# Tuning a minibinder against a filarial MAM domain protein

The starting design is an 82-residue minibinder with no settled position on its target, a MAM domain-containing protein from Filarioidea. The target sequence may represent just one domain.

Target: MFVTTSDLPPYSINETDSATASYNCTFGAPCRWFSEGTTPDRWLLAKGEPDPFLWLASMGTIQRPAEPFALIKLRGQQADRLISHKIHCQENTAILSFFYWIAGGANLEVCLISSVGKKFNCTAMLGTRSMPRKVLLPVPQIQEAFQIAIIPNIATGIVAIDNIEYDATPCRKVSAAASIPIVENEKISSFQVRQIENWS

Starting design: NIIIRILLFFLQNSKDDRIRIILAMILKILIDEELKKVGDDDDEEKKELKYYMKETQEIASDMLFDAFNLNDKEKRRRRRRQ

Folding the sequences together gives this model.
């Protein structure tokens, strides 16, 4: 009945098979998602089963993530982002999905991060009712390198995330010599949040 | 709702963790049921109930995370004792 926490395990950055590598993450093994930042509030790997009464009281549901899962405590200050490794290129529209639980004042947004580290195509804050929630987010076609960041708000509370899936088609070619600069502030086709509730 | 306010006062001021867990569970149930009864025309009561829910969930989430930290601290203490 005890939960332990540890840092998210590192993923090997020397892996050369990036074209076929998965960005899916159940947190059962090292994956391409990490806690980005130097803040005191960082994403942790949680193992074990939470106390069912505390979980129900905080999250409002008896449904719990399958261990291990990602966990962060928000303390009213800027927190680390849960961010993907660099995605070299994306052909066509992709679907990002994950389950999340939030308690207290916690909320999340999802942003794309350019190769120079700028946020673009951020969603609105996600929904806070009826935990857990499954998010399905269309990611527009992007012909250059980017990252996906799941970003907690400045608040007090707790966030749990599990089962990240990124269903995408990589581009056929990656040309390092012919990279085209990302056009800052150009409007990409509207990035809309679609949320599907699994227990309606 | 006077009952919700009284229970929240006790949740905020109680020092017994078991009582706090029970109060938080009762509050979430009561506030959820009251929110179902409130019509769209009663924005002030809806806002008040959402405030009570937010306060309840923050206290419960602190207790949940402290339970995680205690377990981690207990493992560190055992390793240091050798």
């Amino acid at each position: 009945m005890f939960v332990t926490t540890s840092d998210l395990p590192p993923y090997s950055i020397n892996e050369t098979d990036s074209a076929t590598a998965s960005y899916n993450c159940t947190f059962g093994a090292p994956c391409r998602w990490f806690s980005e930042g130097t803040t005191p509030d960082r994403w942790l790997l949680a193992k074990g089963e939470p106390d069912p009464f505390l979980w129900l009281a905080s999250m409002g549901t008896i449904q719990r993530p399958a261990e291990p899962f990602a966990l962060i405590k928000l303390r009213g200050q800027q927190a680390d982002r849960l961010i993907s490794h660099k995605i070299h290129c994306q052909e066509n529209t992709a679907i990002l999905s994950f389950f999340y639980w939030i308690a207290g004042g916690a909320n999340l947004e999802v942003c794309l991060i350019s190769s120079v580290g700028k946020k673009f195509n951020c969603t609105a804050m996600l929904g806070t009712r009826s935990m857990p929630r499954k998010v399905l987010l269309p990611v527009p076609q992007i012909q250059e390198a980017f990252q996906i960041a799941i970003i907690p708000n400045i608040a007090t509370g707790i966030v749990a995330i599990d089962n990240i899936e990124y269903d995408a088609t990589p581009c056929r070619k990656v040309s390092a010599a012919a990279s085209i600069p990302i056009v800052e502030n150009e409007k990409i086709s509207s990035f809309q949040v679609r949320q599907i509730e699994n227990w309606s | 709702n006077i009952i919700i306010r009284i229970l929240l006062f006790f949740l905020q001021n109680s020092k017994d963790d078991r009582i706090r867990i029970i109060l938080a569970m009762i509050l979430k149930i009561l506030i959820d049921e009251e929110l179902k009864k409130v019509g769209d025309d009663d924005d002030e009561e809806k806002k008040e109930l959402k405030y009570y829910m937010k306060e309840t969930q923050e206290i419960a989430s602190d207790m949940l995370f402290d339970a995680f930290n205690l377990n981690d601290k207990e493992k560190r203490r055992r390793r240091r004792r050798q």

All structures and effects here come from computer prediction, and none has been confirmed by experiment. Each step mutates the parent sequence, the best binder so far, and mutated positions always belong to the binder.

## Step 1: Positions 63 and 65

Problem: Met63 and Phe65, in helix 3, have no reliable contacts to inspect. Would p.Met63Val with p.Phe65Asp disrupt predicted binding?

Solution: Yes, the prediction worsens, and the parent stays. The variant also lacks a settled pose, so contacts cannot explain the drop.

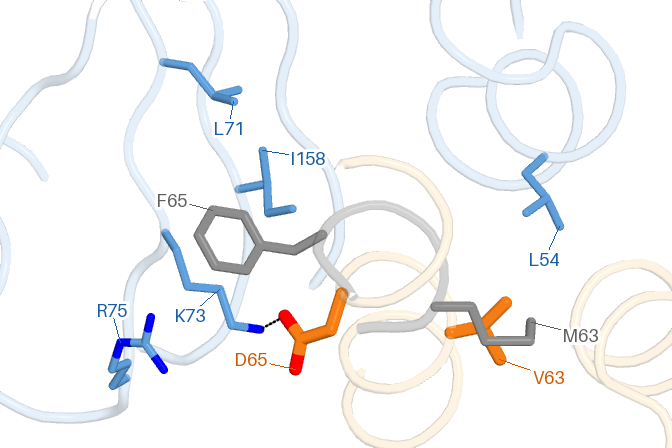
Mutations p.Met63Val and p.Phe65Asp near target Leu54, Leu71, Lys73, Arg75 and Ile158, with old side chains gray, new ones orange and target residues blue. Throughout, dashed lines are the polar contacts of just the one model drawn; some don't hold up in repeat predictions, and the text doesn't count them.

## Step 2: Position 61

Problem: Ser61, also in helix 3, has no defined partner. Determine whether predicted binding rises after p.Ser61Phe.

Solution: Yes, it rises, and this becomes the parent. The binder now has a credible pose, with Phe61 against target strand residues Thr156, Gly157 and Ile158. Glycine's lack of a side chain probably leaves room for the ring to anchor there.

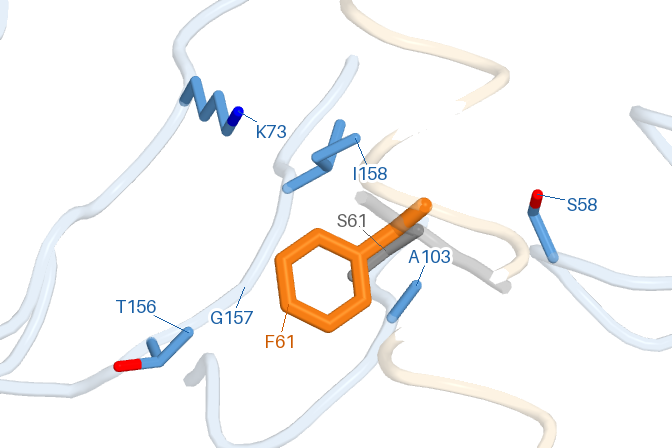
Mutation p.Ser61Phe with target Ser58, Lys73, Ala103, Thr156, Gly157 and Ile158.

## Step 3: Positions 68 and 70

Problem: Phe68 rests on target Val3, Thr5, Ala46, Pro50, Trp55, Phe69 and Leu71. Binder Leu70 touches target Leu44 and makes a backbone hydrogen bond to Thr5. Does p.Phe68Met with p.Leu70Met tend to improve or spoil modelled binding?

Solution: It spoils it badly, and the parent stays. No dependable pose remains. Flexible methionine may be a poor substitute for a broad ring, though either mutation could be responsible.

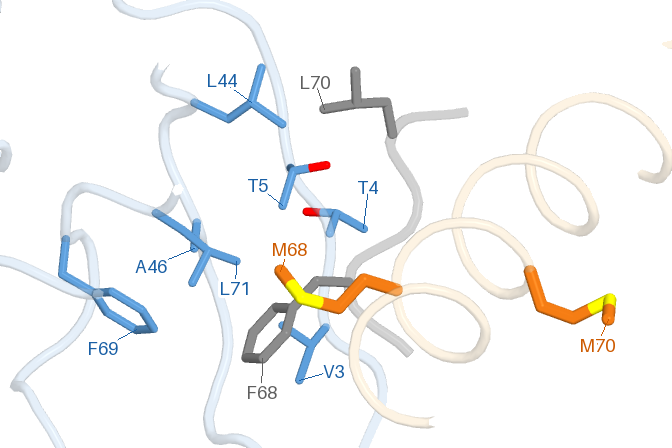
Mutations p.Phe68Met and p.Leu70Met, overlaid on the parent's pose, with target Thr5, Leu44, Ala46, Phe69 and Leu71.

## Step 4: Positions 60 and 64

Problem: In helix 3, Ala60 touches target Ala57, while Leu64 nestles against target Leu54, Trp55, Ser58 and Ile158. Would p.Ala60Met with p.Leu64Phe disrupt predicted binding?

Solution: Yes, it weakens, so neither is kept. Both positions retain their partners and Phe64 adds target Met59, but binder Lys28 loses target Ala57. The extra bulk may crowd the target's helix.

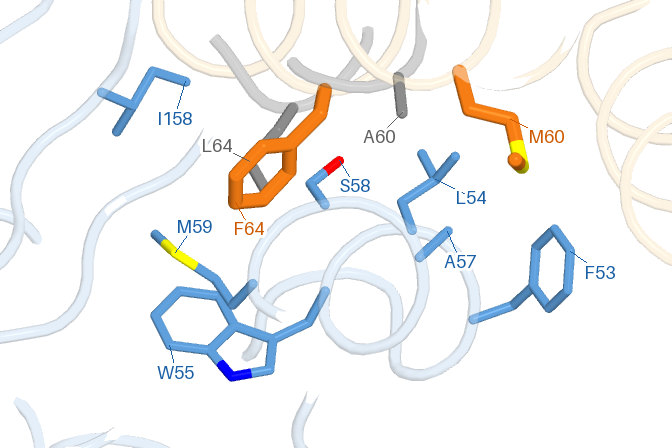
Mutations p.Ala60Met and p.Leu64Phe with target Leu54, Trp55, Ala57, Ser58, Met59 and Ile158.

## Step 5: Position 21

Problem: Ile21, in helix 2, leans on target Phe53 and Leu54. Determine whether predicted binding rises after p.Ile21Leu.

Solution: No, it falls sharply, the pose becomes uncertain and the parent stays. Leucine has the same atoms but branches farther from the backbone, so shape probably matters here as well as hydrophobicity.

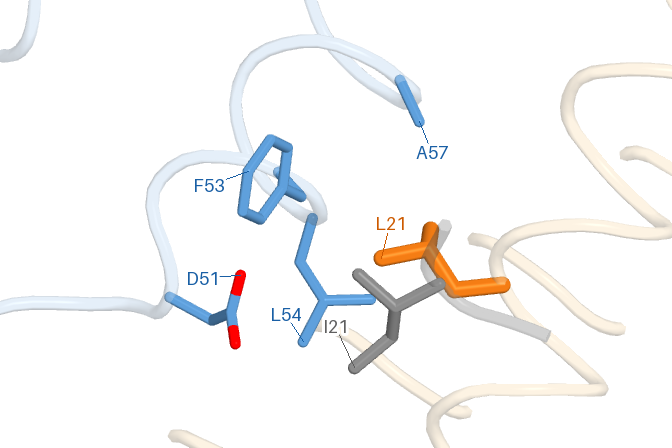
Mutation p.Ile21Leu with target Asp51, Phe53, Leu54 and Ala57.

## Step 6: Position 28

Problem: Lys28, farther along helix 2, lies against target Ala57. Is p.Lys28Asn expected to improve or spoil binding?

Solution: It is expected to spoil it severely, and Lys28 stays. The variant has no clear placement. Asparagine may be too short to reach the target, though one contact hardly explains so large a loss.

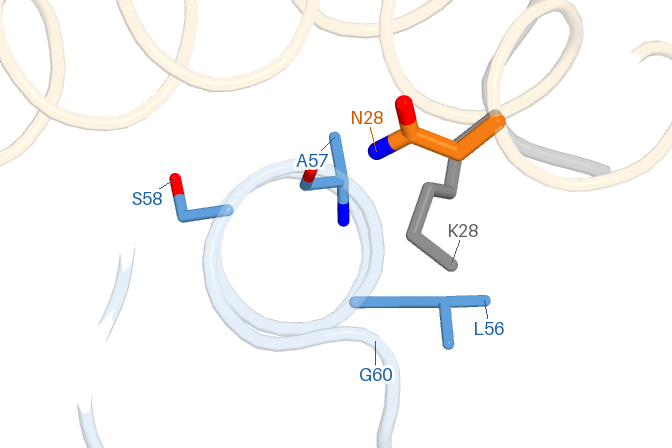
Mutation p.Lys28Asn, overlaid on the parent's pose, with target Leu56, Ala57, Ser58 and Gly60.

## Step 7: Positions 64 and 65

Problem: Leu64 meets target Leu54, Trp55, Ser58 and Ile158, and Phe65 meets target Lys73 and Ile158. Would p.Leu64Ile with p.Phe65Glu disrupt modelled binding?

Solution: Yes, heavily, and the pair is dropped. The pose is no longer reliable. Isoleucine may fit poorly, or glutamate may bring a charge onto a largely nonpolar surface.

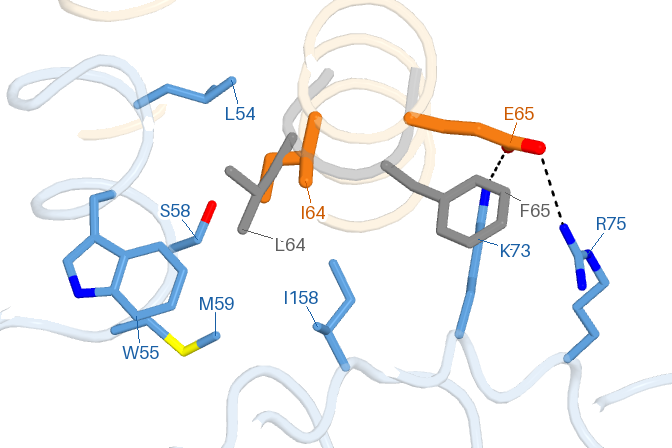
Mutations p.Leu64Ile and p.Phe65Glu with target Leu54, Trp55, Ser58, Lys73, Arg75 and Ile158.

## Step 8: Positions 65 and 69

Problem: Phe65 contacts target Lys73 and Ile158, while binder Asn69 grazes target Thr4 and Thr5. Determine whether predicted binding rises after p.Phe65Ile with p.Asn69His.

Solution: Yes, it rises, giving a new parent with a shifted pose. Ile65 adds target Leu44 and Leu71, while His69 has no lasting partner. Binder Glu58 gains a salt bridge to target Lys73, which Phe61 now touches too, and Phe68 trades target Val3 for Lys47. Binder Lys28 and Ala60 leave target Ala57. A compact hydrophobic residue may seat better on these strands, but the two mutations share the credit.

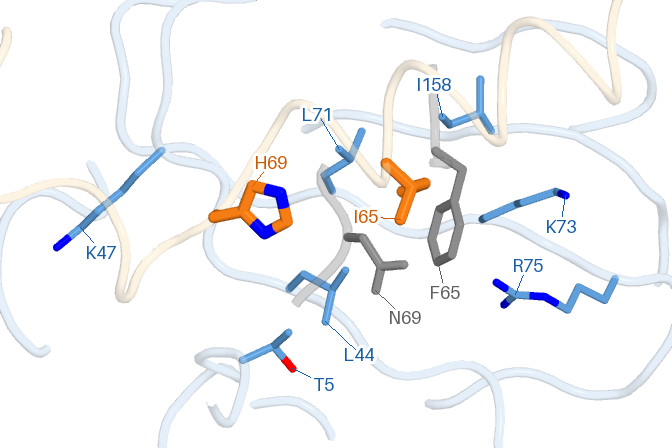
Mutations p.Phe65Ile and p.Asn69His with target Thr5, Leu44, Leu71, Lys73 and Ile158.

## Step 9: Position 61

Problem: Phe61 now sits among target Ser58, Lys73, Ala103, Gly104, Gly157 and Ile158. Does p.Phe61Tyr tend to improve or spoil predicted binding?

Solution: It spoils it greatly, so Phe61 stays. The binder shifts, Tyr61 keeps only target Gly157 and Ile158, and Ile65 loses target Leu44. The site probably has no room for the added hydroxyl.

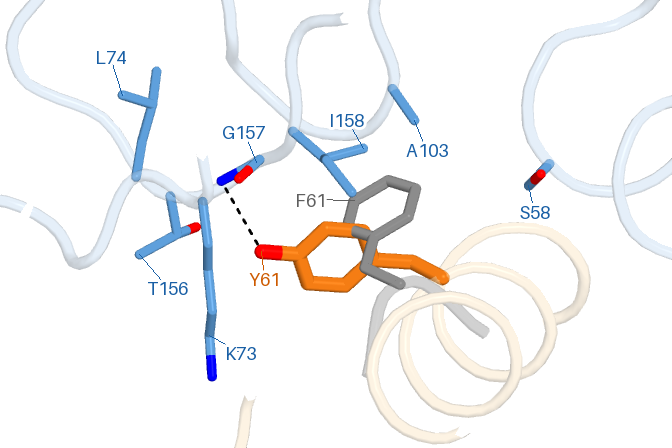
Mutation p.Phe61Tyr with target Ser58, Lys73, Ala103, Gly157 and Ile158.

## Step 10: Position 63

Problem: Met63 rests on target Leu54. Would p.Met63Ile disrupt predicted binding?

Solution: Yes, drastically, and the parent stays. No trustworthy pose survives. Isoleucine, like the valine of step 1, branches beside the backbone and may lack methionine's reach and flexibility.

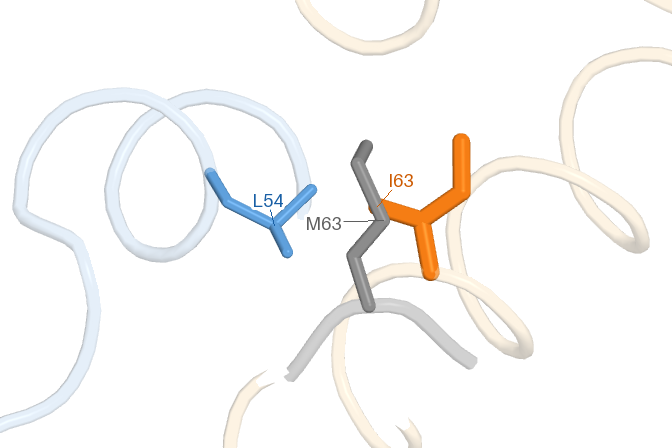
Mutation p.Met63Ile with target Leu54.

## Step 11: Positions 60 and 69

Problem: Ala60 makes a backbone hydrogen bond to target Ser58, and His69 has no regular contact. Determine whether computed binding rises after p.Ala60Leu with p.His69Gln.

Solution: Yes, it rises, and both enter the parent. Leu60 packs against target Ala57, whose backbone gains a hydrogen bond from binder Lys28. Gln69 finds no steady partner, and binder Arg18 loses its salt bridge to target Asp51. Better coverage of the target's helix may help, though neither mutation is tested alone.

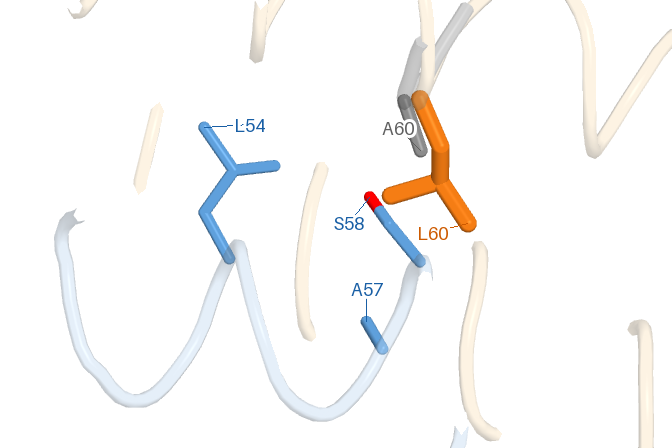
Mutation p.Ala60Leu with target Leu54, Ala57 and Ser58.

## Step 12: Positions 18, 24, 43 and 68

Problem: Arg18 and Ala24 in helix 2 and Asp43 in helix 3 make no consistent contacts. Phe68 touches target Ala46, Lys47, Pro50, Trp55, Phe69 and Leu71. Do p.Arg18Lys, p.Ala24Gly, p.Asp43Lys and p.Phe68Tyr together improve or spoil predicted binding?

Solution: They improve it, and all four are kept. Tyr68 holds the same partners except Trp55, Lys18 brushes target Asp51, and Leu60 gains a backbone hydrogen bond to target Ser58. Gly24 and Lys43 stay out of contact. This site evidently tolerates a hydroxyl, but the source of the gain is unclear.

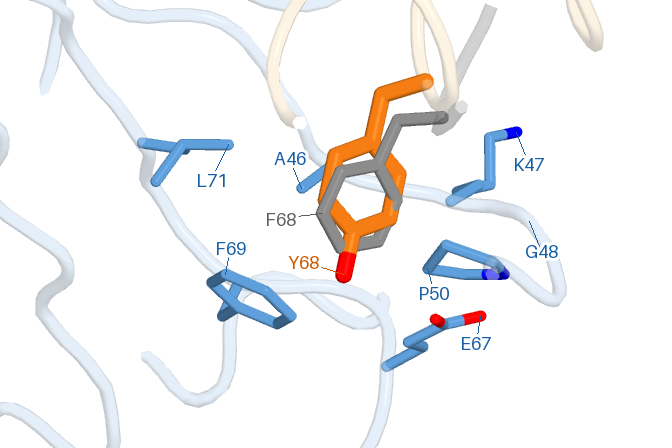
Mutation p.Phe68Tyr with target Ala46, Lys47, Pro50, Phe69 and Leu71.

## Step 13: Positions 57 and 68

Problem: Gln57, in helix 3, skims target Gly104, while Tyr68 covers target Ala46, Lys47, Pro50, Phe69 and Leu71. Would p.Gln57Glu with p.Tyr68Glu disrupt modelled binding?

Solution: Yes, it declines, and the parent stays. Glu57 still skims Gly104, but the pose moves and Glu68 only grazes target Val3, Thr4 and Thr5. Binder Asp62 loses its salt bridge to target Arg75. Removing the ring from its mostly nonpolar site is the likelier cause.

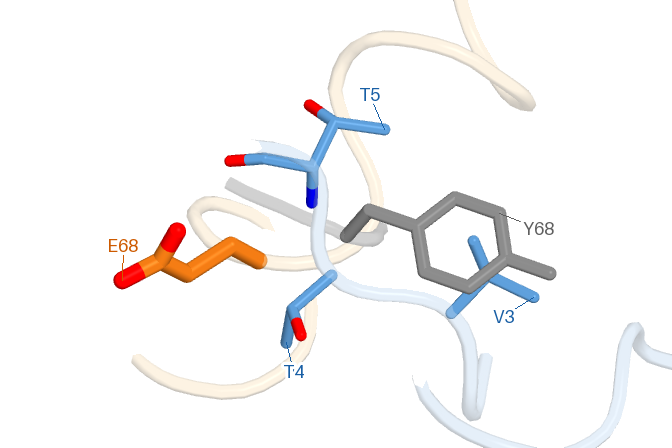
Mutation p.Tyr68Glu, with the parent overlaid on the new pose, beside target Val3, Thr4 and Thr5.

## Step 14: Positions 19 and 70

Problem: Neither Ile19 in helix 2 nor Leu70 in helix 3 now has a steady target contact. Determine whether predicted binding rises after p.Ile19Glu with p.Leu70Phe.

Solution: No, it stays about flat, and the parent is retained. Binder Met25 picks up target Phe53, but both new side chains remain off the interface, which probably explains the tolerance.

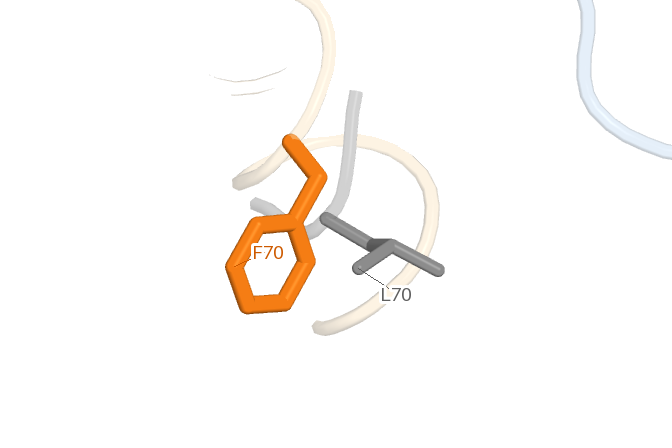
Mutation p.Leu70Phe, with no target residue near enough to draw.

## Step 15: Positions 28, 60, 68 and 72

Problem: Lys28 hydrogen-bonds to the backbone of target Ala57, Leu60 engages target Ala57 and Ser58, and Tyr68 fills its site around target Pro50. Binder Asp72 has no stable partner. Do p.Lys28Tyr, p.Leu60Phe, p.Tyr68Phe and p.Asp72Asn tend to improve or spoil predicted binding?

Solution: They spoil it, and none is kept. The old contacts at these positions persist, Tyr28 also packs on target Ala57, Phe60 adds target Leu54, and Asn72 brushes target Leu45 and Lys47. Binder Met25 loses target Ala57, possibly through crowding, but the contacts single out no culprit.

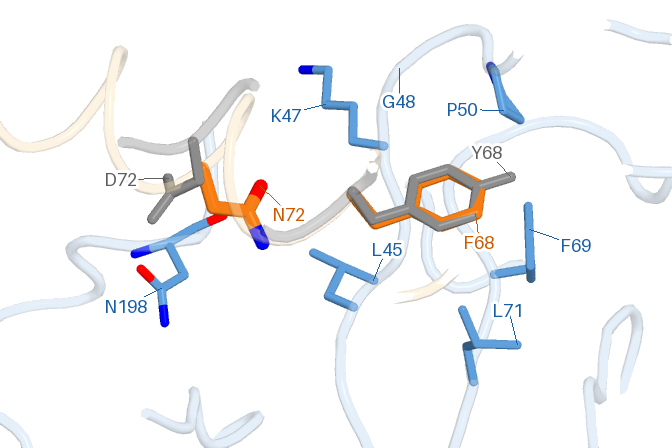
Mutations p.Tyr68Phe and p.Asp72Asn with target Leu45, Lys47, Pro50, Phe69 and Leu71.

## Step 16: Positions 67 and 68

Problem: Ala67 lightly touches target Pro50 and Leu54, next to Tyr68 and its broad contact patch. Would p.Ala67Thr with p.Tyr68Asn disrupt computed binding?

Solution: Yes, it drops, and the parent stays. Neither new residue holds a contact, and the salt bridge from binder Asp62 to target Arg75 disappears. As in step 13, losing the ring is a plausible cause.

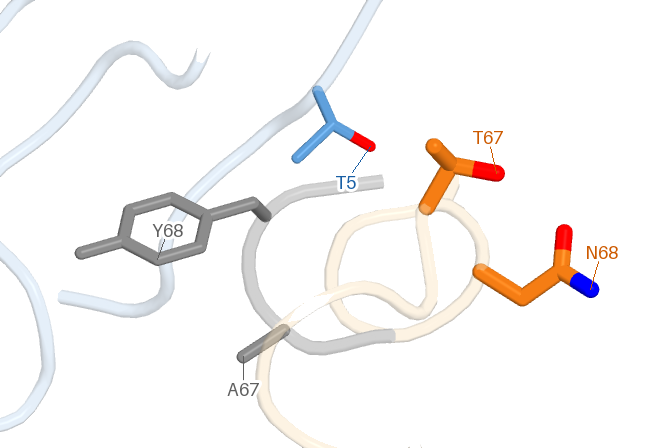
Mutations p.Ala67Thr and p.Tyr68Asn, with the parent overlaid on the new pose, beside target Thr5.

## Step 17: Positions 33 and 57

Problem: Glu33, in helix 2, makes no regular contact, and Gln57 only skims target Gly104. Determine whether predicted binding rises after p.Glu33Lys with p.Gln57Glu.

Solution: No, it is essentially level, so the parent stays. Both positions remain peripheral. This strengthens the suspicion that position 68 drives the loss in step 13.

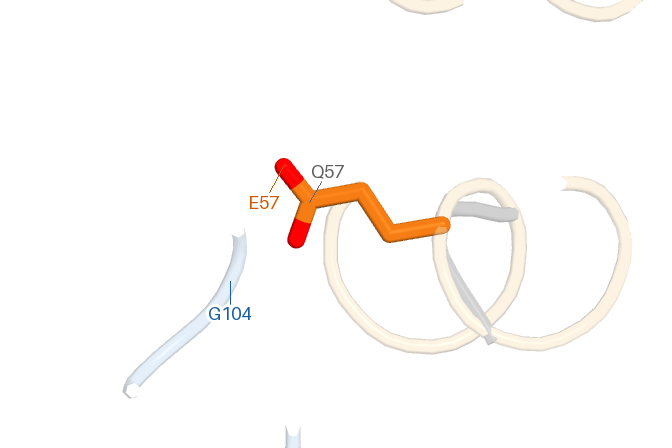
Mutation p.Gln57Glu with target Gly104.

## Step 18: Position 46

Problem: Lys46, in helix 3, has no lasting contact with the target. Is p.Lys46Arg expected to improve or spoil binding?

Solution: It seems to do neither, and the parent stays. Arg46 keeps the charge and remains off the interface. A salt bridge appears between binder Lys18 and target Asp51, with no clear predicted benefit.

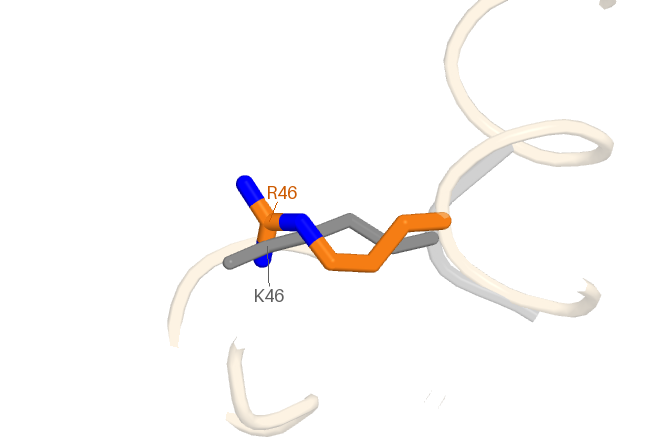
Mutation p.Lys46Arg, with no target residue near enough to draw.

## What this target wants

The best design comes from step 12, with a confidently modelled interface and far better predicted binding than the start. It carries p.Arg18Lys, p.Ala24Gly, p.Asp43Lys, p.Ala60Leu, p.Ser61Phe, p.Phe65Ile, p.Phe68Tyr and p.Asn69Gln.

Final design: NIIIRILLFFLQNSKDDKIRIILGMILKILIDEELKKVGDDDKEEKKELKYYMKETQEILFDMLIDAYQLNDKEKRRRRRRQ

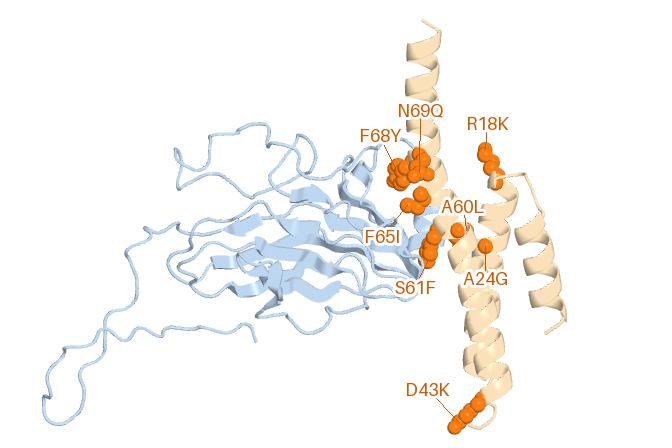
The final complex, with the target pale blue, the binder pale orange and side chains that differ from the start as orange spheres.

The predictions favor a hydrophobic face on helix 3 with two aromatic anchors. One is phenylalanine at 61, against target Gly157 and Ile158. The other is tyrosine or phenylalanine at 68, among target Pro50, Phe69 and Leu71. Between them, Ile65 covers the target's strands, while Leu60, Met63 and Leu64 meet its helix from Leu54 to Ser58.

Helix 2 supports this face with Ile21 on target Phe53 and Leu54, and with Met25 and the long Lys28 at target Ala57. At the edge, the binder's acidic Glu58 pairs with target Lys73, and its Asp62 with target Lys73 and Arg75.

Single mutations argue against leucine at 21, asparagine at 28, tyrosine at 61 and isoleucine at 63. Combined mutations suggest, less firmly, avoiding acids at 65, replacements for Leu64 and non-aromatic residues at 68. Even a conservative swap can be costly in these models when the residue is packed against the target.